# A nanobody against a Phytophthora megakarya avirulence protein

A tryptophan, with its broad aromatic ring, lay among methionines and charged residues at the helix-and-loop site examined here, on an avirulence protein from Phytophthora megakarya. The binder was a nanobody of 121 residues. All structures and changes in binding were predicted, not measured.

Target sequence: MRLKNTSVKLKENRSLLEWLKYTEAYAWPRGKTLDRLTEVAPEKEVAIFLQGLKNVPSMKTIGHKLQLAQFEQWWRMDMTSHDLAKSLGILKISESMGTEKSILFFEYRLFLLKKALPSTP

Starting nanobody: DVQLQESGGGSVQAGGSLTLSCTASGLVYSIYAMGWYRQAPGKERELIATIRKGGRTNYKDSVQGRFIITRDNTGDNTKSTVTLQMNRLKPEDTAVYYCNTRSYFSKKQTWGQGTRVTVSS

Predicted structure:
């Protein structure tokens, strides 16, 4: 089944959730899975969707793994946490507090901090 | 969404100079790289110069030292402009030149309409 309407909540699509389980069961490279998701939905919506998957017990692990793969792609493109915040529309963090967007922002910021640590002697 | 407006181009004798300009508007904060491709008749489109958000440049060997890509760093976050200064032009530089952007959040590149450059001997 194909995704429709790029602004629709992806987590409500049962065919998508089963497809994700299929890709994990068949050990798809996570970059390949991400490529398919971003073909049918804006990358921002995919990012928010993956953060939300971490709240679904049966999908938490695949959501986390795909999110890290997406963060790796962003990091290789030199995206900063500021760039992500602007792209998500988080200009006033108090208005976004507790949302999936704000959690996604802090997760990426943590990811970037972790990347900096391995480069320190 | 990003929209591109190109300018410059035209005809010049060998040894001459031209400046191409490309202005991106729309979601410009999501652009991590802008650059120039060219396509001569009967040939494949080829990358000739890029500039990343941090200012890092990269050039095809055949234009290294002759072409200079720069980015306007003025504080207007609604537009992003790059220029390509082309010096010591040769007949083999004759081609249609295309501005290109790459975004953090899109697998599709955005292309300009193309600007013809003709270098006569």
């Amino acid at each position: 089944m194909r995704l429709k309407n790029t602004s629709v909540k992806l987590k409500e699509n049962r065919s998508l959730l089963e497809w994700l389980k299929y890709t994990e069961a068949y050990a798809w490279p996570r970059g390949k899975t991400l490529d398919r998701l971003t073909e049918v939905a804006p990358e921002k919506e995919v990012a928010i969707f993956l953060q939300g998957l971490k709240n679904v017990p049966s999908m938490k692990t695949i959501g986390h793994k795909l999110q890290l793969a997406q963060f790796e792609q962003w990091w290789r493109m030199d995206m900063t946490s500021h760039d992500l915040a602007k792209s998500l529309g988080i200009l006033k963090i108090s208005e976004s507090m507790g949302t999936e967007k704000s959690i996604l922002f802090f997760e990426y910021r943590l990811f970037l901090l972790k990347k900096a640590l391995p480069s320190t002697p | 969404d990003v929209q591109l407006q190109e300018s410059g181009g035209g005809s010049v004798q060998a040894g001459g100079s031209l400046t191409l300009s490309c202005t991106a508007s729309g979601l410009v904060y999501s652009i991590y790289a802008m650059g120039w491709y060219r396509q001569a008749p009967g040939k494949e489109r080829e990358l000739i110069a890029t500039i990343r958000k941090g200012g890092r440049t990269n050039y095809k060997d055949s234009v290294q030292g002759r072409f200079i890509i720069t980015r306007d760093n003025t504080g207007d976050n609604t537009k992003s402009t790059v220029t390509l200064q082309m010096n010591r032009l040769k007949p083999e530089d004759t081609a249609v030149y295309y501005c290109n952007t790459r975004s953090y959040f899109s697998k599709k590149q955005t292309w300009g309409q193309g600007t013809r450059v003709t270098v006569s001997s």

Numbering runs sequentially along each chain, without an antibody scheme. Each candidate was made by mutating the incumbent, the best design so far. The first incumbent, the starting nanobody, had no reliably modelled position on the target.

## CDR1 and its neighbouring binding loops

With tyrosine 32 to asparagine in CDR1 and lysine 107 to glycine in CDR3, the binder was predicted to underperform the incumbent. The mutations removed a ring and a positive charge, but neither design docked convincingly, so contacts could not explain the loss.

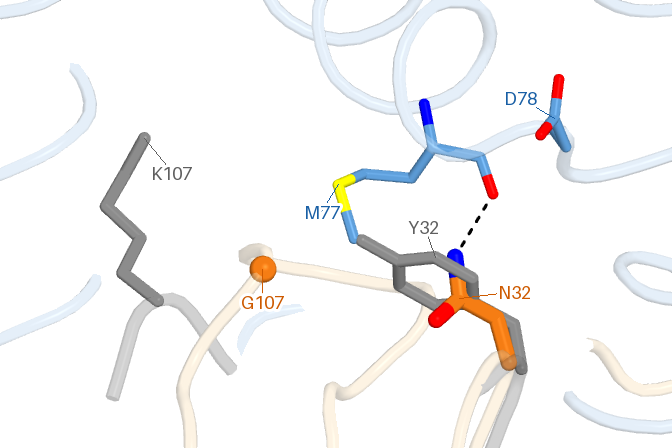
Tyrosine 32 to asparagine and lysine 107 to glycine near target Met77 and Asp78, with the old binder laid onto the new pose; old side chains are gray, new ones orange and target residues blue. In every panel, a dashed line is a polar contact in that particular model; some don't hold up in repeat predictions, and the text doesn't count them.

For the binder carrying tyrosine 32 to phenylalanine alone, predicted association was on par with the incumbent. Placement stayed uncertain, and the lost hydroxyl had apparently contributed little.

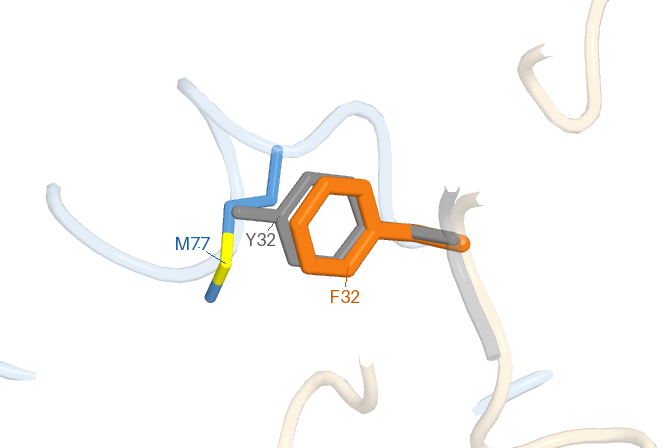
Tyrosine 32 to phenylalanine, with target Met77.

For the candidate combining tyrosine 29 to methionine in CDR1 with tyrosine 104 to phenylalanine in CDR3, predicted affinity declined. One position traded its ring for a flexible chain, and the other lost a hydrogen-bonding group. Without a dependable pose, neither could be singled out.

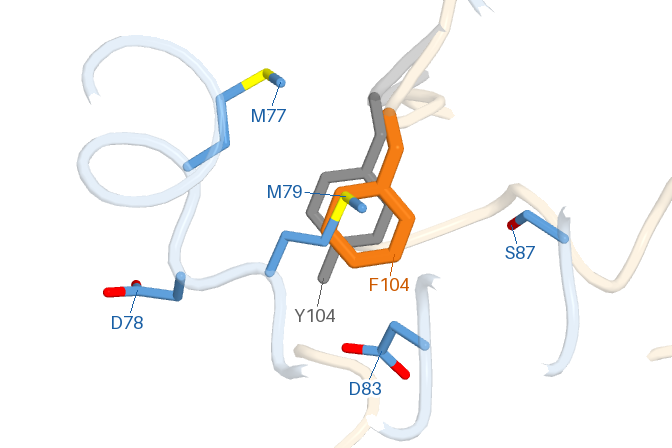
Tyrosine 104 to phenylalanine, with target Met77, Asp78, Met79 and Asp83.

With tyrosine 29 to phenylalanine and lysine 53 to glutamate in place, the binder fell behind the incumbent in the prediction. The second mutation reversed a charge in CDR2, a more drastic change than removing a hydroxyl, but no trustworthy contacts showed which mattered.

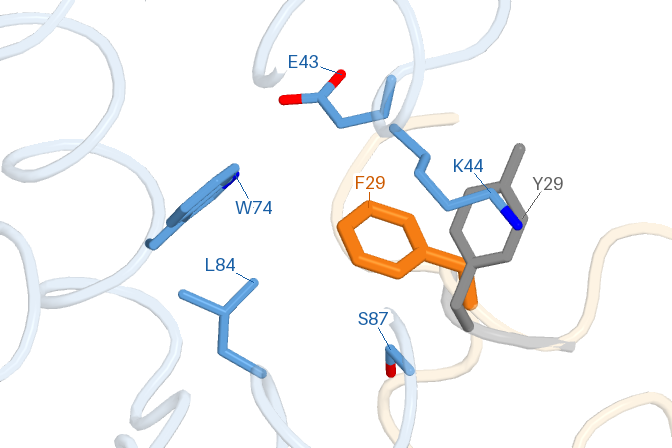
Tyrosine 29 to phenylalanine, with the old binder laid onto the new pose and target Glu43, Lys44 and Trp74 drawn.

## Side chains across the binding loops

For the binder carrying arginine 52 to leucine in CDR2 and phenylalanine 105 to alanine in CDR3, modelled association was disfavored relative to the incumbent. A charge and a large hydrophobic surface disappeared together, and the pose remained unresolved.

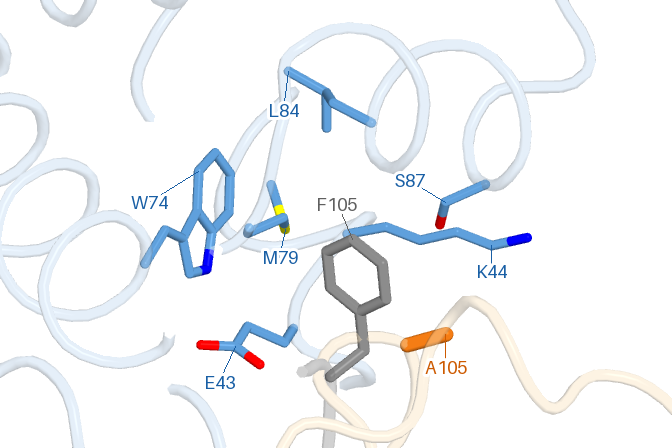
Phenylalanine 105 to alanine, with target Lys44, Trp74 and Met79.

For the candidate with tyrosine 32 to serine, phenylalanine 105 to leucine and serine 106 to glycine, computed affinity dropped. All three side chains shrank, and glycine may have loosened CDR3, though there was no firm structure to check this against.

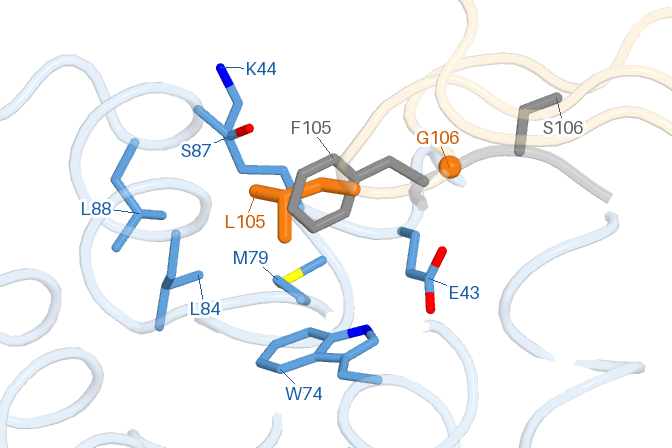
Phenylalanine 105 to leucine and serine 106 to glycine, with target Glu43, Trp74 and Met79.

With tyrosine 29 to tryptophan, the binder was predicted to match the incumbent. The larger ring brought neither an evident benefit nor a settled pose.

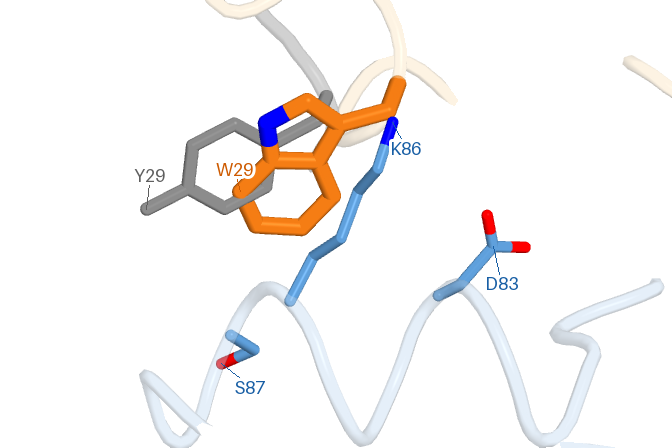
Tyrosine 29 to tryptophan, with target Asp83, Lys86 and Ser87.

For the binder carrying arginine 52 to tyrosine, lysine 53 to asparagine and phenylalanine 105 to histidine, predicted association was less favorable than the incumbent's. CDR2 lost two positive charges while CDR3 took on a more polar ring. The uncertain docking left their effects entangled.

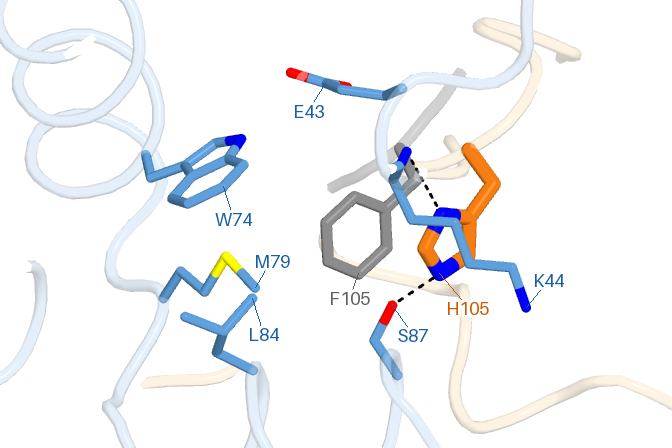
Phenylalanine 105 to histidine, with target Trp74, Met79 and Leu84.

For the tyrosine 29 to glutamate candidate, predicted affinity held steady. Since both an acid and a bulky ring were tolerated, this position seemed undemanding, at least in a binder with no settled placement.

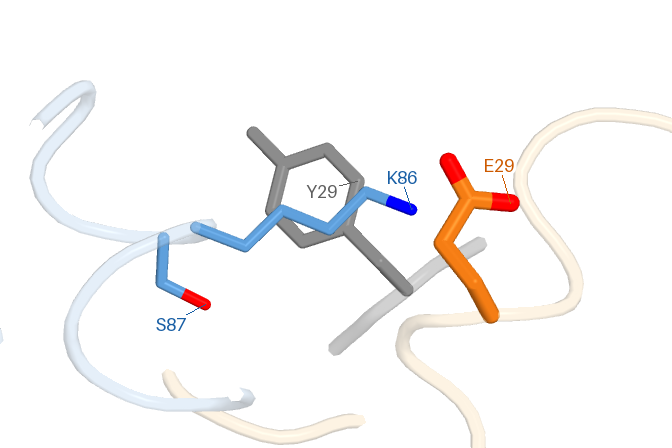
Tyrosine 29 to glutamate, with target Lys86 and Ser87.

With serine 30 to arginine, arginine 56 to histidine and phenylalanine 105 to histidine, the binder was expected to underperform the incumbent. Again, no reliable contacts were available. Every candidate replacing the binder's Phe105 had lost ground, which suggested a useful ring, although each carried other mutations too.

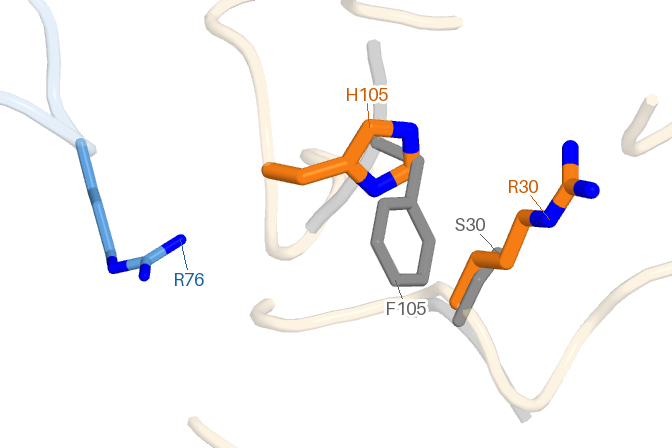
Serine 30 to arginine and phenylalanine 105 to histidine, with the old binder laid onto the new pose and target Arg76 drawn.

For the binder carrying tyrosine 32 to serine, serine 103 to glycine and serine 106 to asparagine, predicted association was strongly favored over the incumbent. A credible pose emerged, and this candidate became the incumbent. Its Asn106 hydrogen-bonded to the backbone of target Thr38, Ala41 and Glu43, nestled against Pro42 and Glu43, and used its own backbone for another hydrogen bond to Glu43. An asparagine amide both donates and accepts hydrogen bonds, which suits exposed backbone.

The binder's Ser32 and Gly103 only grazed target Met77, and their smaller size may have made room for it. Ser32 had also appeared in a losing combination, however, and none of the three mutations was tested alone.

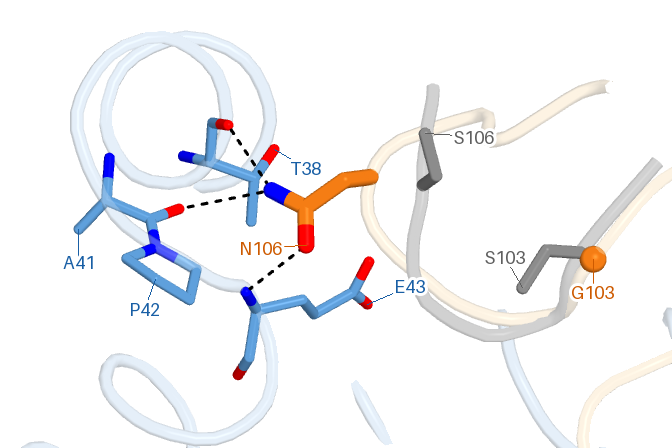
Serine 106 to asparagine and serine 103 to glycine, with target Thr38, Ala41, Pro42 and Glu43.

## CDR2 and the target's aspartates

For the candidate adding glycine 54 to lysine and arginine 102 to glutamine, predicted affinity improved, and both mutations were carried forward. Lys54 kept the backbone hydrogen bond that glycine had made to target Asp78 and now also rested against that residue. Neither arginine nor glutamine at binder position 102 made lasting contact, while the binder's Ser32 gained a hydrogen bond to the backbone of target Met77. The closer fit might explain the gain, but the two mutations could not be separated.

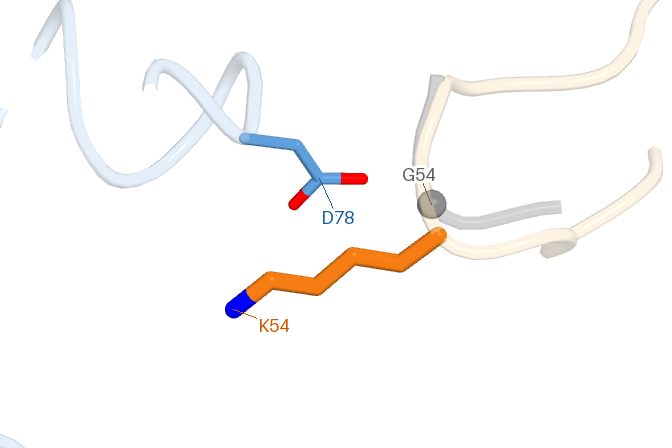
Glycine 54 to lysine, with target Asp78.

With lysine 53 to isoleucine, the binder was predicted to fall far short of the incumbent. Lys53 had formed a salt bridge with target Asp83, which uncharged isoleucine could not supply, and the pose became unreliable. That charge pair was probably an anchor, consistent with the earlier losses in combinations placing glutamate or asparagine here.

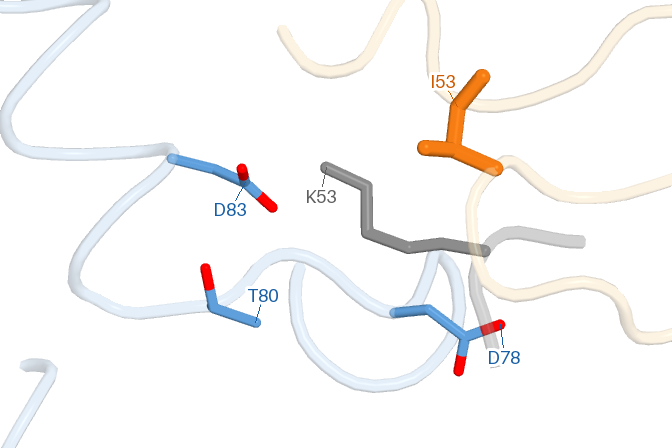
Lysine 53 to isoleucine, with target Asp78, Thr80 and Asp83.

For the binder carrying arginine 56 to leucine, modelled association was about level with the incumbent, so arginine stayed. Neither side chain touched the target consistently, and new packing of binder Ser32 against target Met77 brought no clear advantage. Positive charge in CDR2 seemed to matter where it had a partner.

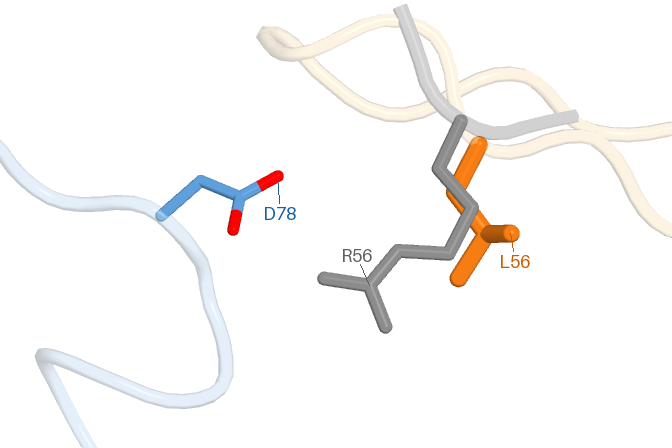
Arginine 56 to leucine, with target Asp78.

## CDR1 beside the target's helices

For the serine 30 to glutamate candidate, predicted affinity rose sharply, making it the incumbent. Serine had merely brushed target Ser87. Glutamate lay against Ser87, hydrogen-bonded to it and formed a salt bridge with target Lys44. Its extra reach and negative charge probably both helped, and the earlier loss in a combination with arginine here fitted that reading.

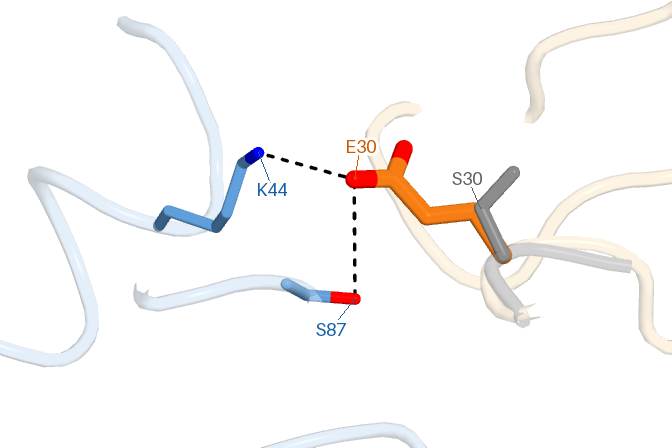
Serine 30 to glutamate, with target Lys44 and Ser87.

## The whole interface

That candidate was the best overall, with a confidently modelled interface and far better predicted binding than the start. It retained the new Glu30, Ser32, Lys54, Gln102, Gly103 and Asn106.

Final nanobody: DVQLQESGGGSVQAGGSLTLSCTASGLVYEISAMGWYRQAPGKERELIATIRKKGRTNYKDSVQGRFIITRDNTGDNTKSTVTLQMNRLKPEDTAVYYCNTQGYFNKKQTWGQGTRVTVSS

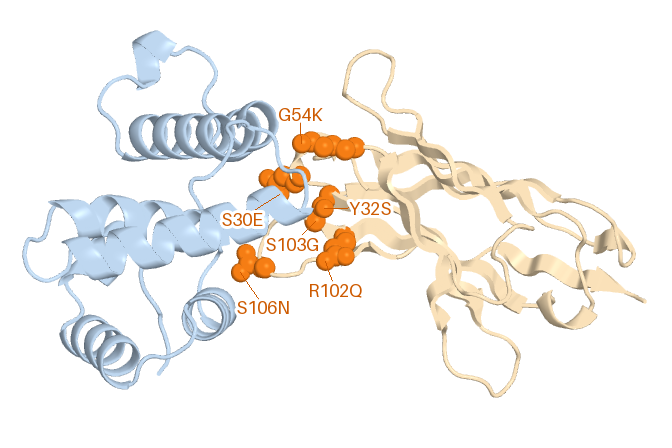
The final complex, with the target pale blue, the binder pale orange and side chains differing from the start as orange spheres.

The predictions favored matched charges: a lysine at binder position 53 for target Asp83, and a glutamate at 30 for target Lys44 and Ser87. Single mutations supported both. The binder's Arg52 added a salt bridge to target Asp78 and a hydrogen bond to the backbone of Arg76, while its Lys54 also met Asp78.

The favored design kept aromatic rings in CDR3, though their contributions were never isolated. Binder Phe105 lay against target Trp74, Met79, Glu43, Lys44 and Ser87. Binder Tyr104 covered target Met77 to Met79 and Asp83, hydrogen-bonding to Asp83 and the Asp78 backbone. The winning combination also placed an amide at binder position 106 against target backbone, and small residues at 32 and 103 beside target Met77. Binder Tyr29 leaned on target Lys86 and Ser87, though it had tolerated substitution in the starting design.

Above all, the predictions argued against removing the positive charge at binder position 53. More tentatively, they discouraged replacing Arg52, Tyr104 or Phe105, or putting a positive charge at 30.